# Nanobody design against a clostridial DUF2007 domain-containing protein

Target, a DUF2007 domain-containing protein from Clostridia (possibly one domain of it): MFKLWNHSAGNKKKLVYTATGNGQYLKIIGILAERGIPYTTRNNSVLRSSGFLQDQFIQYEIYVDEKDAKRAKSAIFSSI

Starting nanobody, numbered sequentially rather than by an antibody scheme: QVQLVESGGGLVQAGGSLRLSCAVSGRTSSISVLGWFRQAPGKEREFVAGIFVSSGSSYVADSAKGRFTISRDNAKNSVYLQMDSLKPEDTALYYCAAISHKYDSDTGELPPTTYWGQGTQVTVSS

In silico complex, binder last:
């Protein structure tokens, strides 16, 4: 297995929000983009495998680098 | 390698309407979200509205909910912001944004890249 050994980006990611549905997800990533905070997303869409997935049932786990977690949570919390 | 060109801004009386357009070109296959942001003088940039490219699901910020509508034209590769019932506090430079979600098969999902347009000015007179 080949790794990009010059790639040392922090691998410690912190979950900062779990969004339910596409609307809530868009809100949260919009807030993060406002602040220039990089994020990654884990899509937990178990119902998608049934072929009848609705937007409001999609679950998005949103992670940021540990160094950004406090400011990301602060930005998200202040907007809710 | 994504280019965004906004148009449709201008001067309008309070209570009026404008429709902003954003033409998206370049390497668009990884663009998952299109959106609008605004920045008034002396204020922080504000997320206004976003739309998923694949599903068309959308979000409009509370400050604009019920007044603004985001939509997309797949055939023209464009995103629009219909702004109704405009208020002086909507005065701002409006930016189109595209969010590219990238995946590296070796390292997993990479942080998304956000591409910005140059902005189009909206001025609402009282």
């Amino acid at each position: 297995m080949f790794k990009l050994w010059n790639h040392s980006a922090g691998n410690k990611k912190k979950l900062v929000y779990t969004a339910t549905g596409n609307g809530q997800y868009l809100k949260i990533i919009g807030i993060l983009a406002e602040r220039g905070i990089p994020y990654t997303t884990r899509n937990n869409s178990v119902l998608r495998s049934s072929g009848f997935l609705q937007d409001q049932f999609i679950q998005y786990e949103i992670y940021v680098d540990e160094k950004d977690a406090k400011r990301a949570k602060s930005a998200i919390f202040s907007s809710i | 390698q994504v280019q965004l060109v906004e148009s449709g801004g201008g001067l309008v009386q309070a209570g009026g309407s404008l429709r902003l357009s954003c033409a998206v070109s370049g390497r668009t296959s990884s663009i998952s979200v299109l959106g609008w942001f605004r920045q008034a003088p002396g204020k922080e940039r504000e997320f206004v509205a976003g739309i998923f490219v694949s599903s068309g699901s959308s979000y409009v910020a509370d400050s604009a909910k019920g007044r603004f509508t985001i939509s997309r034209d797949n055939a023209k590769n464009s995103v629009y912001l219909q702004m109704d019932s405009l208020k002086p506090e909507d005065t701002a430079l409006y930016y189109c944004a595209a969010i590219s979600h990238k995946y590296d098969s070796d390292t997993g999902e990479l942080p998304p890249t956000t591409y910005w347009g140059q902005g189009t000015q909206v001025t609402v007179s009282s």

All structures and binding outcomes below were predicted by computation, and none was measured.

## 1. Y59S

The first replacement, Y59S, removed a CDR2 tyrosine that lay against G23, L26 and K27 on a target helix. The mutant was expected to be a weaker binder than the starting nanobody and was dropped. It could not be placed reliably on the target. Serine was probably too small to cover the surface under the ring.

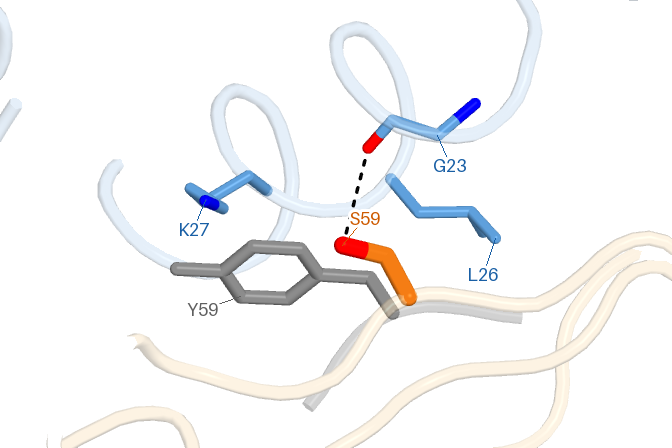
Y59S near target G23, L26 and K27, with the old side chain in gray, the new one in orange and target residues in blue, as in all close-ups. In every panel, a dashed line is a polar contact in that particular model; some don't hold up in repeat predictions, and the text doesn't count them.

## 2. F52M

In CDR2, F52 rested on the target's N22, Y25 and L26 before its replacement by methionine. A stronger binder was expected, and this mutant became the parent sequence. M52 touched the same residues, so the contacts did not explain the gain. A flexible nonpolar chain may have fitted slightly differently in this version of the interface.

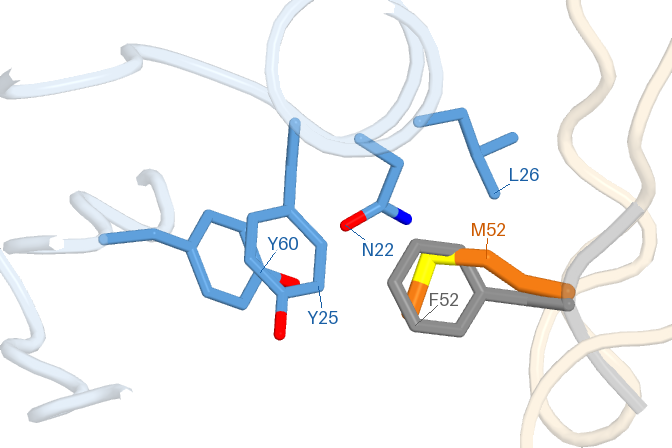
F52M with target N22, Y25, L26 and Y60.

## 3. S57Q

S57Q lengthened a CDR2 side chain that touched and hydrogen-bonded to the target's N22. The mutant was expected to be a much weaker binder, so serine stayed. No dependable model of the complex emerged. Glutamine can also form hydrogen bonds, but it may have been too long for a site so close to the helix.

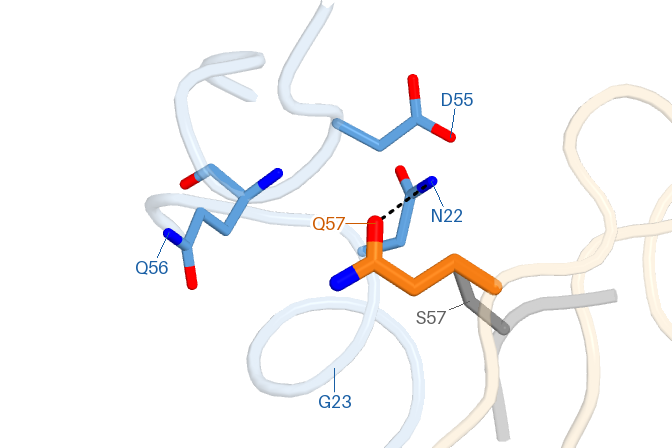
S57Q with target N22, G23, D55 and Q56.

## 4. Y59V

Valine replaced Y59, which in the current parent sequence leaned on the target's L26 and K27. The expectation was a far weaker binder, and the replacement was discarded. Its position on the target was uncertain. Nonpolar character alone seemed insufficient, perhaps because a short, branched side chain lacks the reach and flat face of a ring.

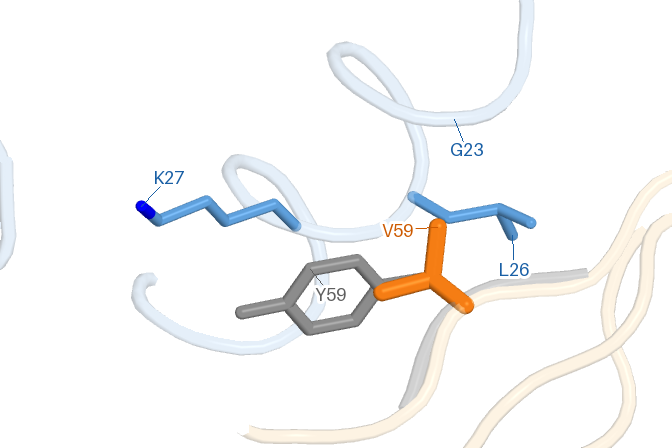
Y59V, laid onto the earlier design's pose, with target G23, L26 and K27.

## 5. Y59E

Y59E exchanged the same ring, lying against target L26 and K27, for an acidic side chain. This mutant was expected to bind much more weakly than the parent sequence, which kept its tyrosine. The modelled complex was again unreliable. Any attraction between glutamate and the target's K27 apparently could not make up for the lost aromatic surface.

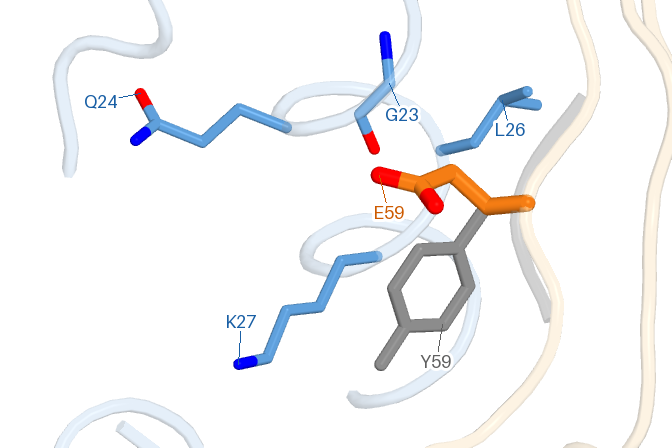
Y59E, laid onto the earlier design's pose, with target G23, Q24, L26 and K27.

## 6. P112A

P112 in CDR3 sat against Y39, in a target loop leading into a strand, and was replaced by alanine. The mutant was expected to be a stronger binder and became the parent sequence, now carrying F52M and P112A.

A112 kept the contact with Y39 and added a hydrogen bond between their backbones. Nearby, the binder's L110 made a backbone hydrogen bond to target T40, while its E109 touched T40 and formed a salt bridge with target K13. Proline has no backbone NH to donate, so a small residue that has one probably let CDR3 pair more closely with this stretch of the target.

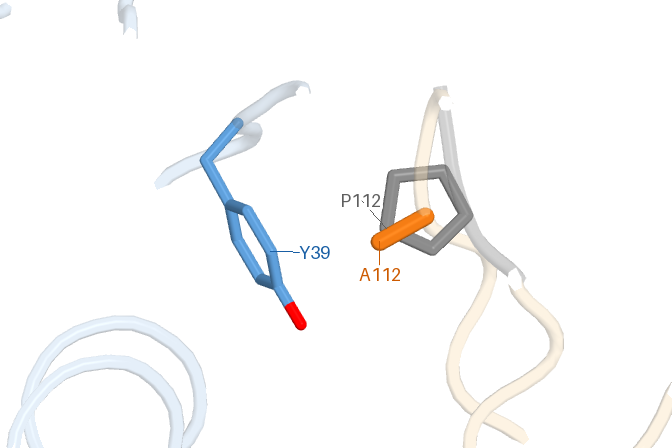
P112A with target Y39.

## 7. G50L

G50L added a side chain at a CDR2 position where glycine only grazed the target's L26. A stronger binder was expected, so the replacement joined F52M and P112A in the parent sequence.

L50 settled against L26 and I29 on the target helix. The binder's framework residue F47 gained contact with target K27, while its S55 lost a hydrogen bond to target N22. The new side chain probably filled space that glycine had left empty.

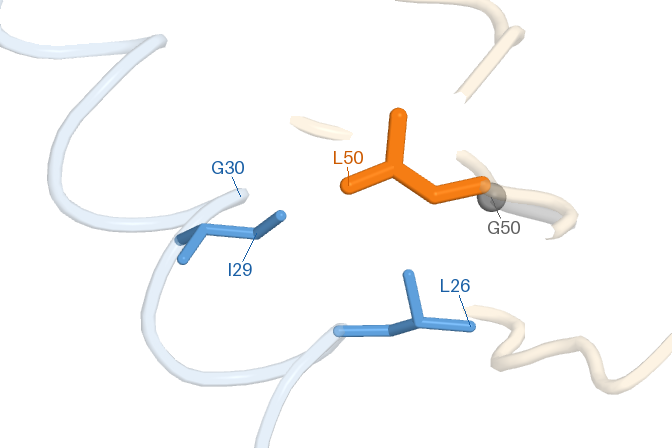
G50L with target L26, I29 and G30.

## 8. M52F

M52F restored the original phenylalanine where methionine touched the target's N22, Y25 and L26. Expected binding was about the same as for the parent sequence, and methionine was retained. The ring met the same target residues. Methionine's earlier advantage may therefore have depended on its surroundings, since positions 50 and 112 had changed in the meantime.

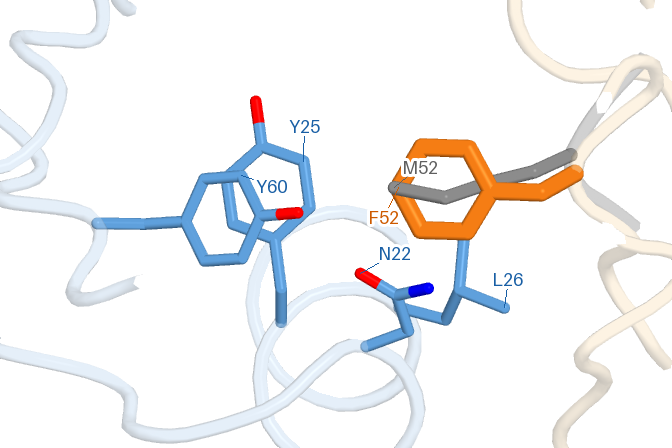
M52F with target N22, Y25, L26 and Y60.

## 9. S54R

Arginine replaced S54, a CDR2 residue with no persistent target contact. The mutant was expected to be a comparable binder and was not adopted. R54 found no lasting partner either, suggesting that this position lay outside the working interface. In the framework, the binder's F37 lost contact with target G30, and its F47 with target K27.

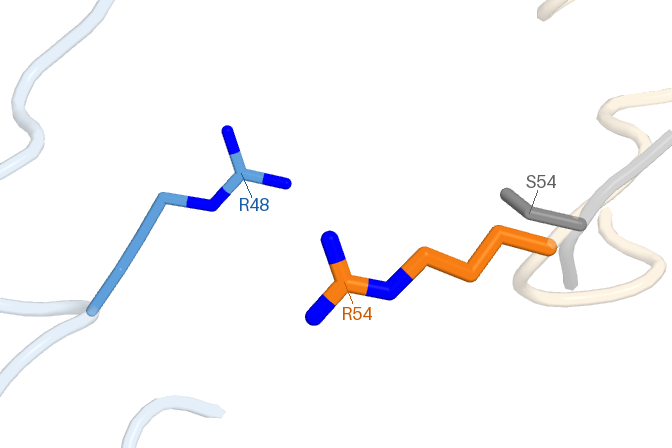
S54R with target R48.

## 10. Y59F

Y59F removed only the hydroxyl from the ring lying against target L26 and K27. Binding was expected to be essentially unchanged, and tyrosine stayed. F59 still rested on K27 but no longer on L26, and the binder's F37 and F47 lost their respective contacts with target G30 and K27. Set beside the serine, valine and glutamate mutants, this suggested that the ring mattered and the hydroxyl was dispensable.

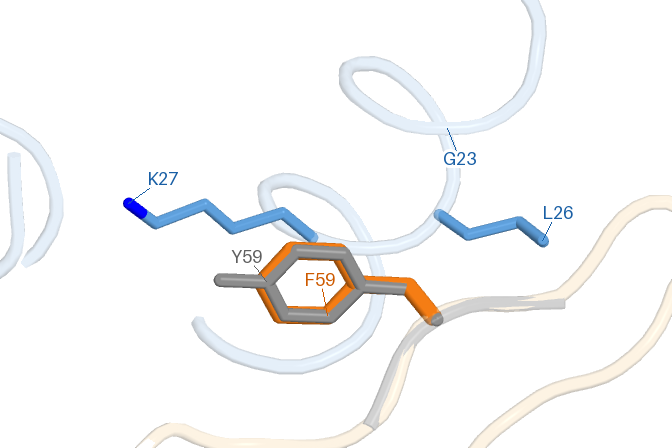
Y59F with target G23, L26 and K27.

## 11. S58T

S58 in CDR2, which only brushed the target's L26, was replaced by threonine. A binder of similar strength was expected, leaving the parent sequence unchanged. T58 remained just as peripheral, so its extra methyl group probably had little to meet. Elsewhere, the binder's S55 regained its hydrogen bond to target N22, F37 left target G30, and F47 traded packing against target K27 and E34 for I31.

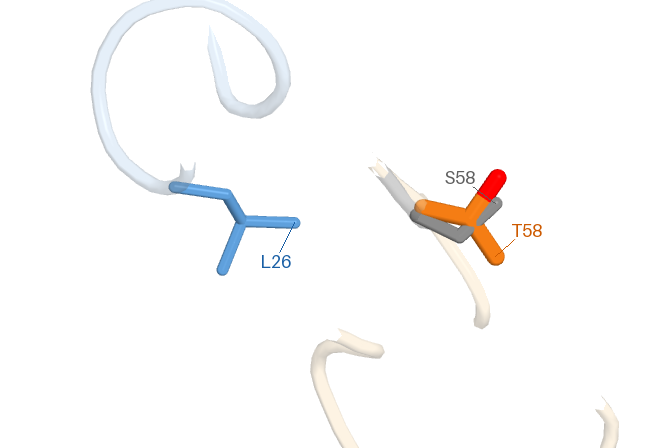
S58T with target L26.

## 12. A112V

A112V enlarged the CDR3 residue that touched target Y39 and hydrogen-bonded to it backbone to backbone. The mutant was expected to be a weaker binder, so alanine was kept.

V112 still touched Y39, but the backbone bond was gone. The binder's F37, F47 and M52 also lost contact with target G30, K27 and Y25, respectively, although its S55 bonded to target N22 again. Valine has a backbone NH, but its branched side chain probably kept the chains too far apart to use it.

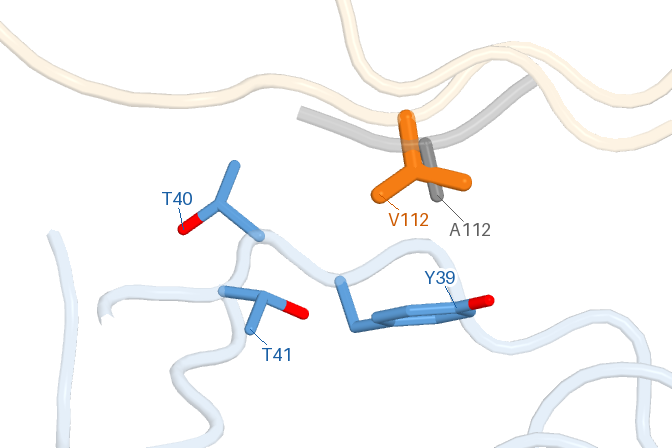
A112V with target Y39, T40 and T41.

## 13. S58D

S58D put a negative charge where serine made only glancing contact with the target's L26. The mutant was expected to bind about as well as the parent sequence and was set aside. D58 hardly met L26 either, and the binder's F37 lost contact with target G30. As with threonine, the side chain seemed too marginal to matter.

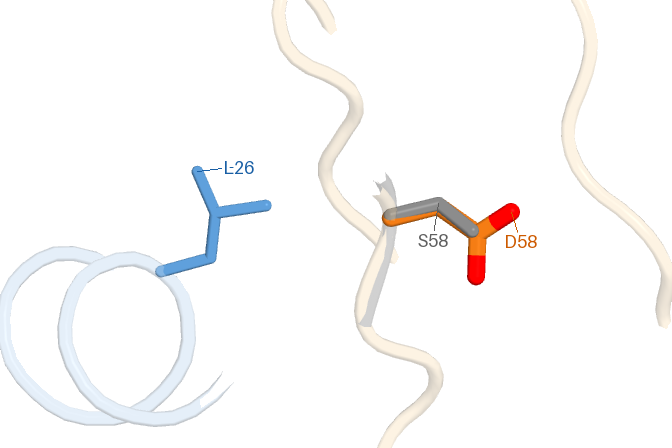
S58D with target L26.

## 14. L110V

Valine replaced L110 in CDR3, which lay against T41 on the target strand and made backbone hydrogen bonds with T40 and T41. No real change in binding was expected, and leucine stayed. V110 lost the bond to T40 but kept both the packing and the backbone pairing with T41. That pairing may have mattered more than side-chain length.

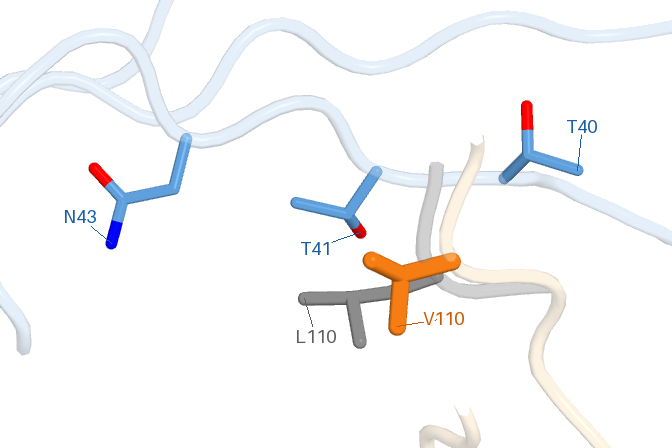
L110V with target T40, T41 and N43.

## 15. A112S

A112S added a hydroxyl to the alanine that touched target Y39 and paired with its backbone. An equally strong binder was expected, and the replacement was not carried forward. S112 preserved both interactions and added a side-chain hydrogen bond to the Y39 backbone, while the binder's F37 lost contact with target G30. Unlike valine, serine was apparently small enough to permit the pairing, though its extra bond brought no predicted gain.

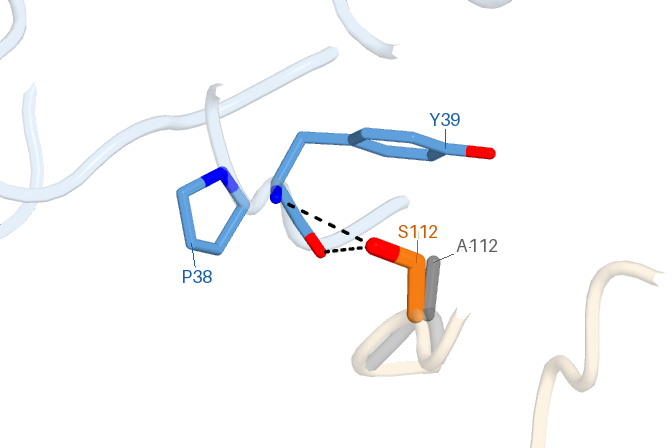
A112S with target P38 and Y39.

## 16. L110N

L110N placed a polar side chain where leucine touched target T41 and bonded through its backbone to T40 and T41. Expected binding stayed level with the parent sequence, which kept leucine.

N110 retained the backbone pairing with T41 and hydrogen-bonded to that residue's backbone through its side chain, but lost the packing and the T40 bond. The binder's S55 regained its bond to target N22, while F37 and M52 lost contact with target G30 and Y25, respectively. With valine also tolerated, the main chain seemed to do most of the work here.

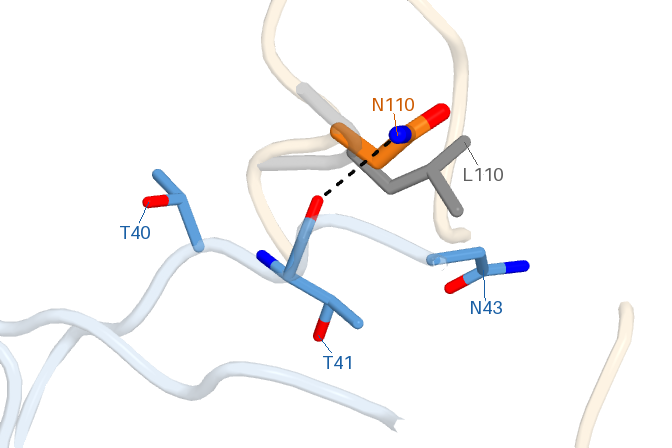
L110N with target T40, T41 and N43.

## 17. G108E

G108 in CDR3, which scarcely reached the target's R42, was replaced by glutamate. The mutant was expected to be neither a stronger nor a weaker binder and was not kept. E108 only skimmed R42 and formed no salt bridge, and the binder's F37 lost contact with target G30. The opposite charges were probably too poorly positioned to pair.

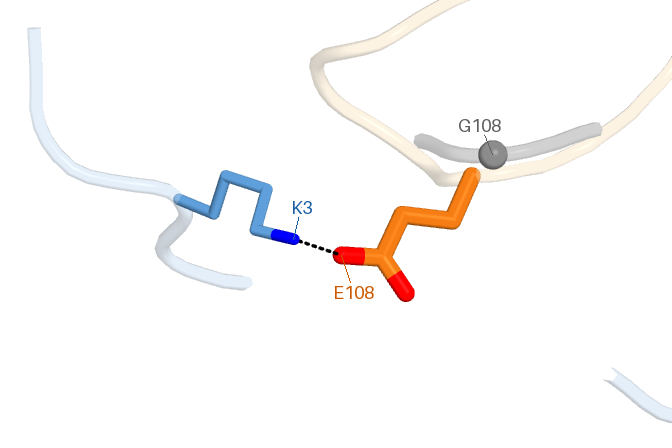
G108E with target K3.

## 18. S57D

S57D introduced aspartate where serine touched and hydrogen-bonded to the target's N22. Much the same binding strength was expected, so serine remained. D57 kept both interactions, although the binder's F37 lost contact with target G30. Together with the glutamine mutant, this suggested that the site needed a short hydrogen-bonding side chain and could accept a negative charge.

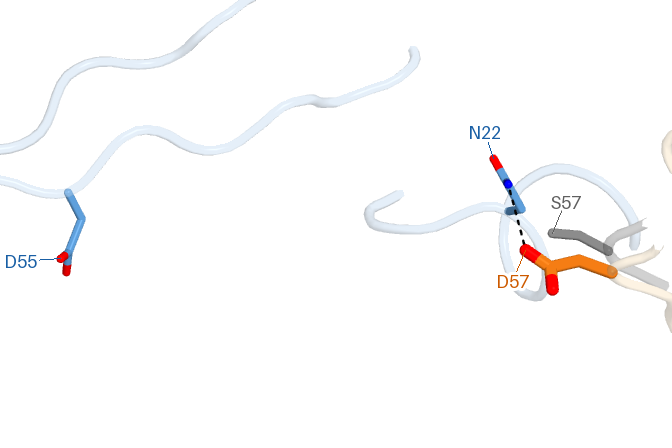
S57D with target N22 and D55.

## 19. L50N

Asparagine replaced L50, which rested on the target's L26 and I29. The mutant was expected to be a similar binder, and the parent sequence stood.

N50 lost I29 but still touched L26 and hydrogen-bonded to its backbone. The binder's M52 gained contact with target Y60, while F37 and F47 lost target G30 and K27, respectively. Leucine and asparagine are close in size, so filling the space may have mattered more than being nonpolar, with the hydrogen bond offsetting lost packing.

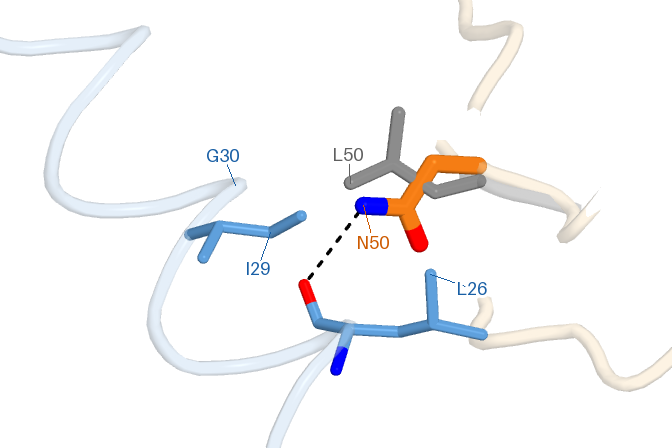
L50N with target L26, I29 and G30.

## Final design

The best design carried G50L, F52M and P112A. It was expected to be a much stronger binder than the starting nanobody, and its interface was modelled with confidence.

Final sequence: QVQLVESGGGLVQAGGSLRLSCAVSGRTSSISVLGWFRQAPGKEREFVALIMVSSGSSYVADSAKGRFTISRDNAKNSVYLQMDSLKPEDTALYYCAAISHKYDSDTGELPATTYWGQGTQVTVSS

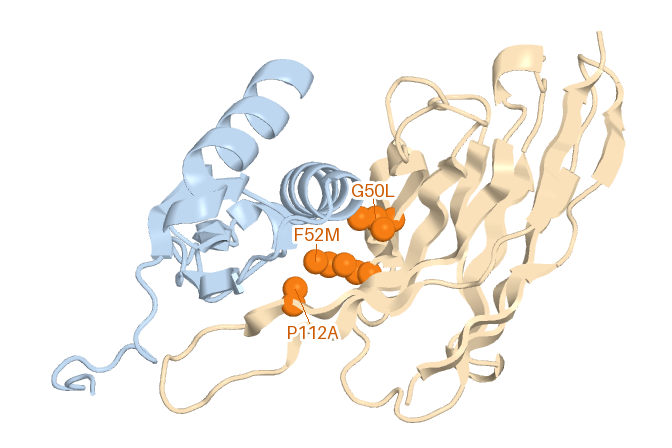
The whole final complex, with the target in pale blue, the binder in pale orange and the side chains that differ from the start as orange spheres.

## What this target wants from a binder

The predictions favored broad coverage of the target helix from N22 to E34. On the binder, that meant an aromatic ring at 59 against target K27, a medium-sized side chain at 50 against target L26, and methionine or phenylalanine at 52. Position 57 suited a short hydrogen-bonding residue, serine or aspartate, facing target N22. The binder's V33, F37 and F47 also lay on this helix, and its H101 hydrogen-bonded to target Y25 and Y39, but none of these was varied.

Along target Y39 to T41, the predictions favored backbone pairing with CDR3. Binder position 112 did best with a small residue bearing a backbone NH, alanine or serine, while 110 accepted leucine, valine or asparagine.

The choices to avoid, as predicted, were serine, valine or glutamate at 59, glutamine at 57, proline or valine at 112, and glycine at 50. Charges added at the peripheral positions 54, 58 and 108 brought no expected benefit.